Student: The target is a PPOX class F420-dependent oxidoreductase from a Chloroflexota bacterium: MNLSPELRALLEKKAFGHVITMNPDGSPQVTLVWVDVHNEKPSFNTNTARQKGRNLSRDQRVMMSVQDPDNLGNYALIEGTAQVSTDGAAAQIDHLAQKYSGAAQYRMAPGEVRISVDIDVTRVSGRGPWVA

The starting design is an 83-residue minibinder: MSESERRRIRKALSVITEAQVLRLAGEFWPNSPGAQREAARVRERAQRELRRLSPLLKRLGVELPDDPDRVFAIALEKLQKLL

Predicted structure:
Amino acid sequence: MNLSPELRALLEKKAFGHVITMNPDGSPQVTLVWVDVHNEKPSFNTNTARQKGRNLSRDQRVMMSVQDPDNLGNYALIEGTAQVSTDGAAAQIDHLAQKYSGAAQYRMAPGEVRISVDIDVTRVSGRGPWVA
Amino acid sequence: MSESERRRIRKALSVITEAQVLRLAGEFWPNSPGAQREAARVRERAQRELRRLSPLLKRLGVELPDDPDRVFAIALEKLQKLL
């Protein structure tokens, strides 16, 4: 699914995403992430040691909700499958650190491995102009 | 409206958004009883937040439907307009 101009505009704001992945016991894990557009897809960045990274290696289905910080009654709910990669992940997290905190780059812990999670979107829903 | 009342509305909007999202998570993972339980739990939280706002909404003349299938969507629209 192509990224609409309206959803791109939301993802370019300093909005926060709530990423939903599935734990092995069938309960949802909901975690807060910084969001952007990466490879023309909705995207977030994490590291390989986090539970959401392990969840996605087992079950690539992912949901992410993004509330509009300029209109709190509006949110995009993005459904799709995760495309996980390490190539470009360090550049992405540097860009995200600049966007959200103004830092020149992201300071990684020793041994930390960053991953990009680009979402191959199958459906966009919620409330707002990004809903067809 | 006071800043305290605005914070309550923002919290209600956040919890209602989470309820709407988790309802769809239960549909996205349909054979996951944990997703269904979490969706139900957050739905009840959102209902409690709306009940806590009831005196304020009455004072402001804001009406919400009794229909549980529509109340959250309409609340998202109307509560946001108060901010």

Where does it sit?

Tutor: Across the target's strands, including I20, M22, M63, Y75 and L77, and a loop around L72. All structures and binding effects here are computed, not measured.

Student: The binder's F28 touches target R61, V62, M63 and E79. Its W29 covers I20 to M22 and R61 to M63, and hydrogen-bonds to D59. Is it correct that F28Y+W29L outperforms the start?

Tutor: Incorrect; it is predicted to underperform. No reliable pose emerges, and neither edit can be blamed alone. The start remains the template, our best design so far.

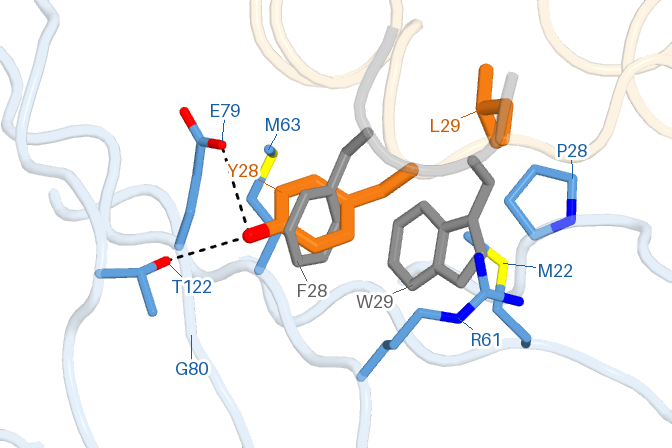
F28Y+W29L near target M22, R61 and M63, with old side chains gray, new ones orange and target residues blue. Here and below, any dashes link polar atoms that lie close in one sampled model; the text counts only contacts that most of the models share.

Student: Binder L13 touches target L72, while V21 rests on S65, Y75 and L77. How does L13F+V21G rate?

Tutor: Harmful, the prediction says, with an uncertain pose. Glycine may sacrifice packing and loosen helix 1, though its effect isn't isolated.

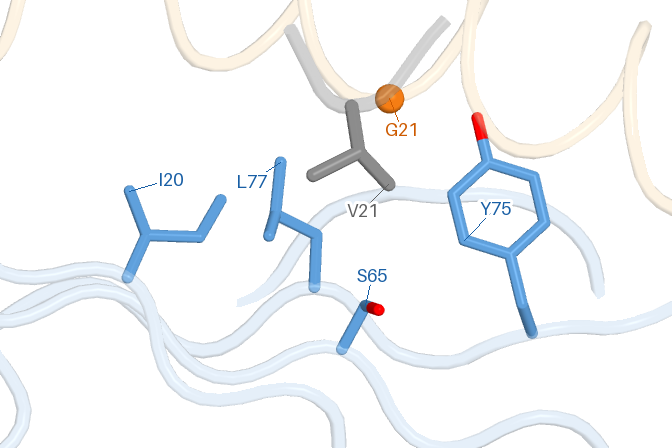
V21G laid onto the template's pose, near target S65, Y75 and L77.

Student: In helix 2, A35 shares a backbone hydrogen bond with target G26. Does A35V leave binding unchanged?

Tutor: No, predicted binding rises sharply, making this the template. V35 loses that bond but meets target P28, whose nonpolar ring probably suits the larger, branched side chain.

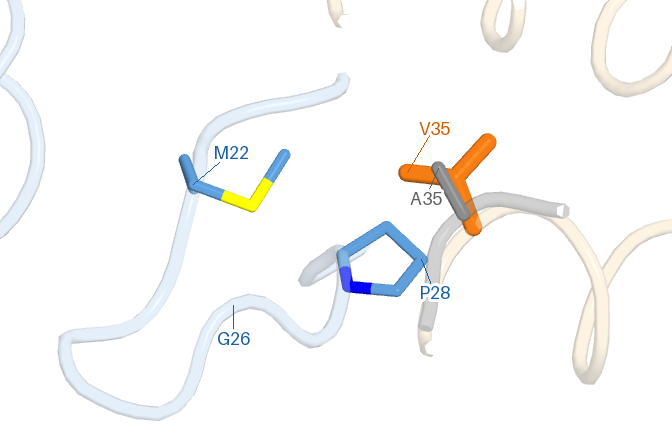
A35V beside target M22, G26 and P28.

Student: Does W29F, changing the ring that spans target I20 and M63, outperform the template?

Tutor: No, it is predicted to underperform badly, without a dependable pose. Phenylalanine is smaller and cannot donate the hydrogen bond to target D59, which may matter.

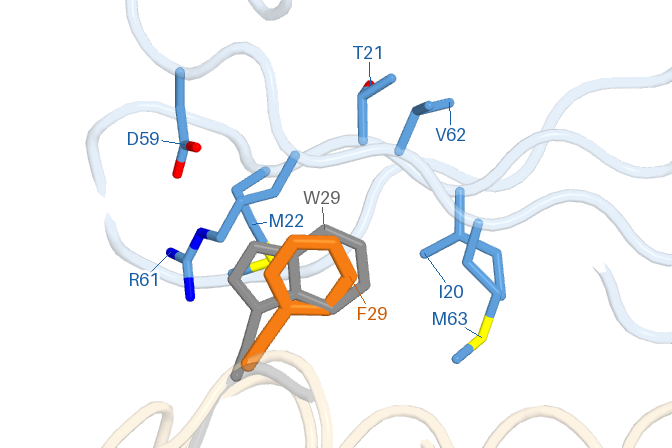
W29F among target I20, M22, D59 and M63.

Student: E18, in helix 1, has no steady target contact. Rate E18M.

Tutor: Beneficial, by prediction, and it joins the template. M18 reaches target H18 and V30, plausibly because a flexible, nonpolar chain is easier to bury than a carboxylate.

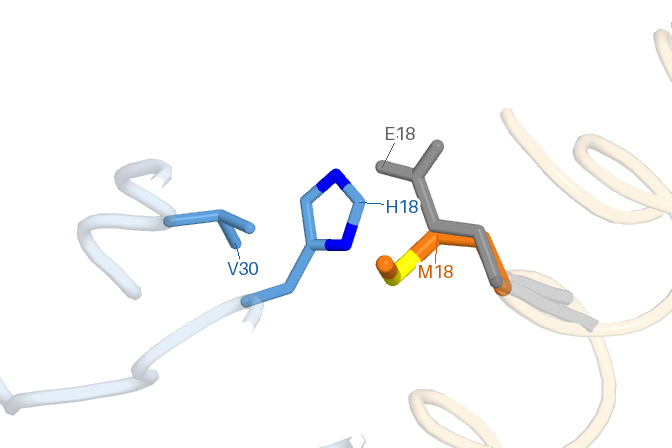
E18M beside target H18 and V30.

Student: The binder's loop residue S32 now only grazes target M22 and G26. Does S32F leave binding unchanged?

Tutor: No, modelled binding falls steeply. F32 lies against both residues, so contacts don't explain the loss. Perhaps the loop needs something small or polar.

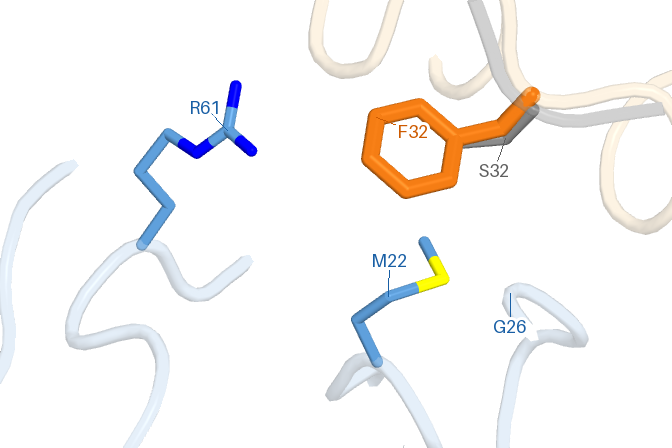
S32F near target M22, G26 and R61.

Student: Binder F28 also makes a backbone hydrogen bond to target R61, and E77 in helix 3 touches target R127. Does F28L+E77Y outperform the template?

Tutor: No, it is predicted to do far worse. L28 keeps only M63 and E79, Y77 leaves R127, and the pose shifts. Losing the ring or the acid near arginine could each contribute.

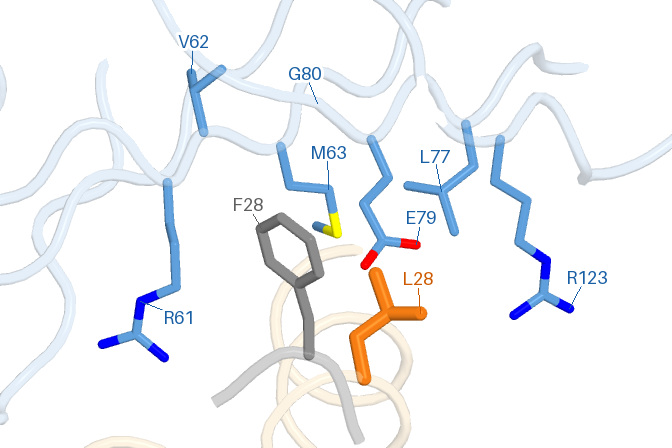
F28L near target R61, M63 and E79.

Student: In helix 1, R10 touches target L72 and L24 touches target L77. Rate R10V+L24N.

Tutor: Likely beneficial, as computed, and both edits enter the template. Each keeps its partner, leaving the gain unexplained. Valine may suit the nonpolar L72, but neither edit earns separate credit.

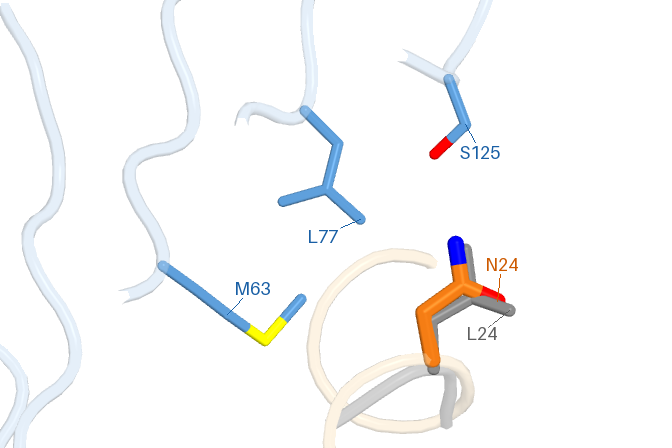
L24N near target M63, L77 and S125.

Student: R70, in a binder loop, makes no lasting target contact. Does R70E leave binding unchanged?

Tutor: Yes, essentially unchanged in the prediction. E70 also lacks a steady partner, probably why reversing the charge matters little. The template keeps R70.

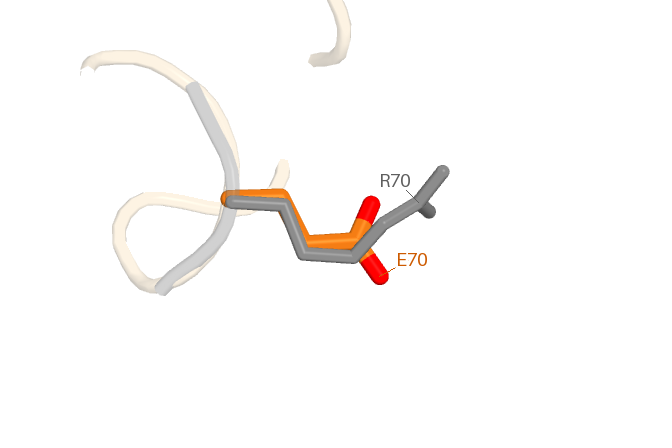
R70E, with no target residue close enough to draw.

Student: Binder W29 still bonds to target D59, and L76 in helix 3 rests on target G73. Is it correct that W29F+L76A outperforms the template?

Tutor: Incorrect; it is expected to underperform. F29 retains only M22, R61 and M63, A76 scarcely reaches G73, and binder F28 loses its bond to R61. Reduced packing at both sites may be responsible.

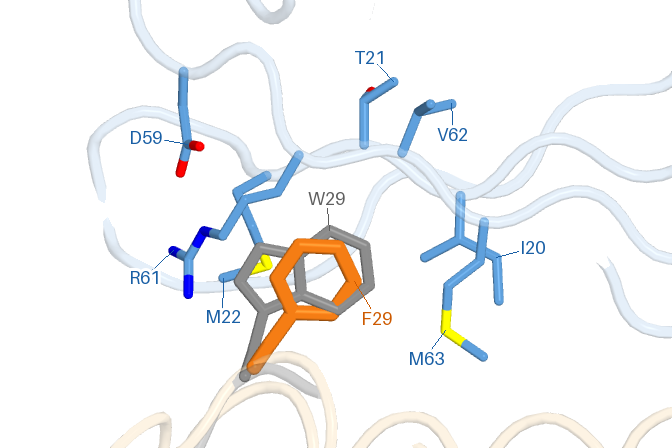
W29F near target M22, D59, R61 and M63.

Student: E38, in helix 2, leans on target P28. Rate E38R.

Tutor: Neutral, by prediction, so the template stands. R38 keeps that contact and hydrogen-bonds to P28's backbone, perhaps merely replacing a bond to water.

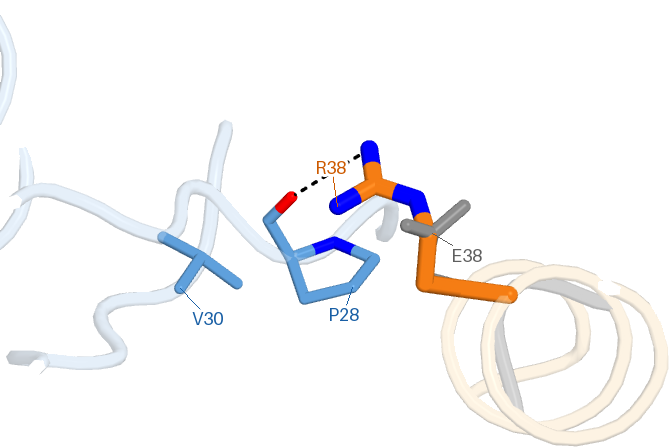
E38R beside target P28 and V30.

Student: Does L76Y, replacing the leucine against target G73, leave binding unchanged?

Tutor: No, computed binding drops greatly. Y76 hydrogen-bonds to G73's backbone and reaches target Y75 and R127, but helix 1 loses contacts with target L72, V30 and S65. The bulky ring may disturb how that helix sits.

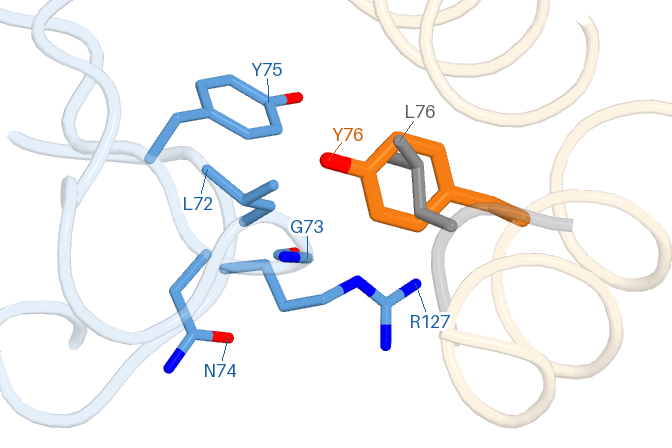
L76Y near target G73, Y75 and R127.

Student: A73, in helix 3, has no steady partner, while W29 covers its broad patch around target M22. Does W29F+A73S outperform the template?

Tutor: No, predicted performance is on par, and neither edit is kept. F29 again loses target I20, T21, D59 and V62, while S73 just brushes target R127. Those contacts don't explain why this candidate tolerates phenylalanine.

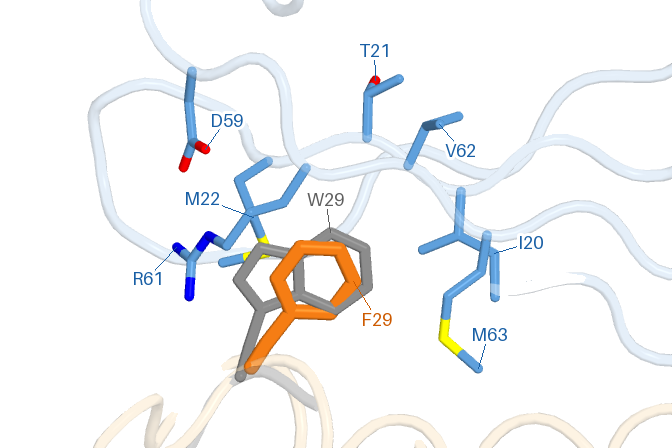
W29F beside target I20, T21, D59 and V62.

Student: Binder F28 now touches target G80 as well as R61 to M63 and E79. Rate F28Y alone.

Tutor: Very harmful, according to the prediction. Y28 keeps most contacts and hydrogen-bonds to G80's backbone, so the cause isn't evident. Burying a hydroxyl might cost more than that bond returns.

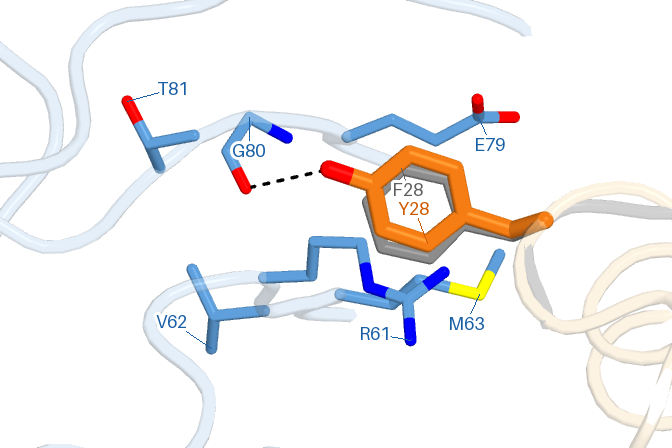
F28Y among target R61, M63, E79 and G80.

Student: Does A73V, enlarging the binder alanine that lacks a steady contact, leave binding unchanged?

Tutor: Yes, modelled binding stays about level, and the template keeps alanine. V73 apparently still falls short of the target.

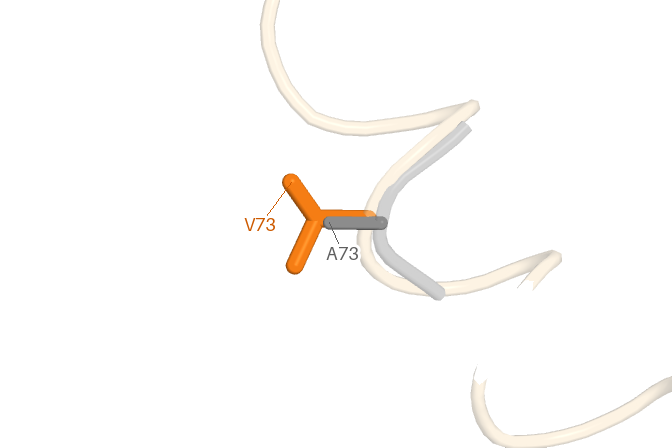
A73V, with no target residue near enough to show.

Student: Binder L13 lies against target L72. Is it correct that L13F alone outperforms the template?

Tutor: Incorrect; it is predicted to underperform. F13 touches both L72 and G73, so lost contact isn't the explanation. The rigid ring may fit this target loop less comfortably.

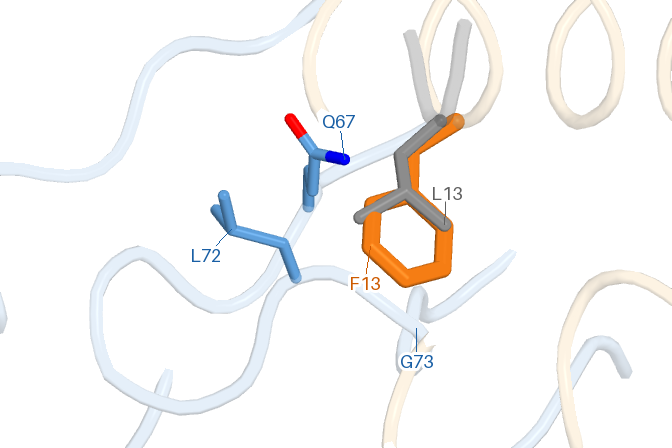
L13F near target Q67, L72 and G73.

Student: Rate E38Q, which removes the charge beside target P28.

Tutor: Most likely neutral, as computed, so E38 stays. Q38 still touches P28. Glutamate, arginine and glutamine fare alike, suggesting charge matters little here.

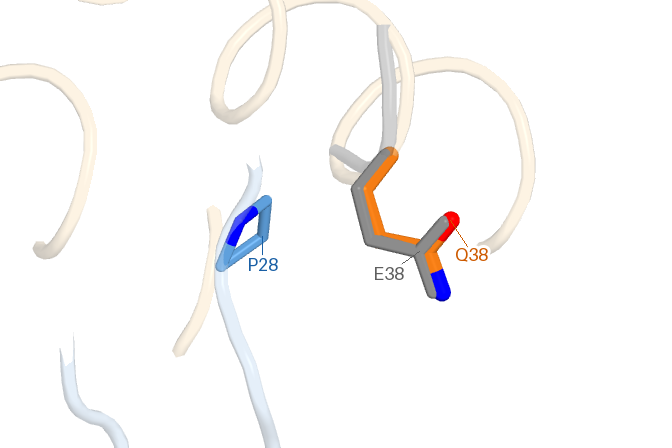
E38Q beside target P28.

Student: Which design is best overall?

Tutor: The template carrying R10V+E18M+L24N+A35V. It has a confidently modelled interface and is predicted to bind far better than the start: MSESERRRIVKALSVITMAQVLRNAGEFWPNSPGVQREAARVRERAQRELRRLSPLLKRLGVELPDDPDRVFAIALEKLQKLL

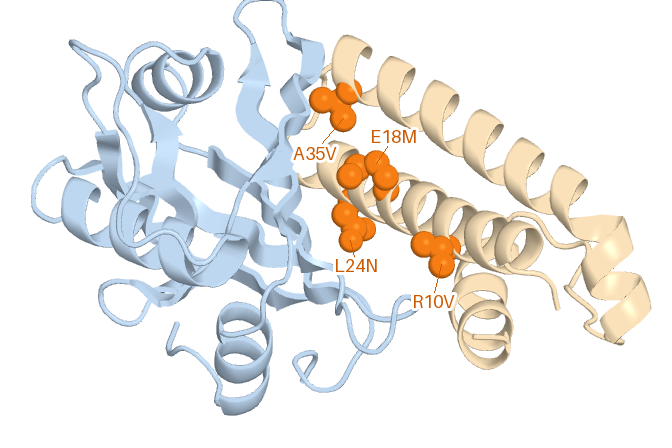
The final complex, with the target pale blue, the binder pale orange and side chains that differ from the start as orange spheres.

Student: What does this target want from a binder?

Tutor: The predictions favor an aromatic pair on the strands around target M22, R61 and M63: phenylalanine at binder position 28 and tryptophan at 29, although one candidate tolerates F29. They also favor moderately sized nonpolar side chains, with binder V35 on target P28, M18 on H18 and V30, and L13 on L72. Binder V21 and L76 look worth retaining, though smaller replacements appear only alongside other edits. V10 and N24 are supported as a pair.

Binder positions 38, 70 and 73 tolerate the single edits tried. Avoid tyrosine at 28 and bulky rings at 13, 32 and 76, where predicted binding falls despite added contacts or hydrogen bonds.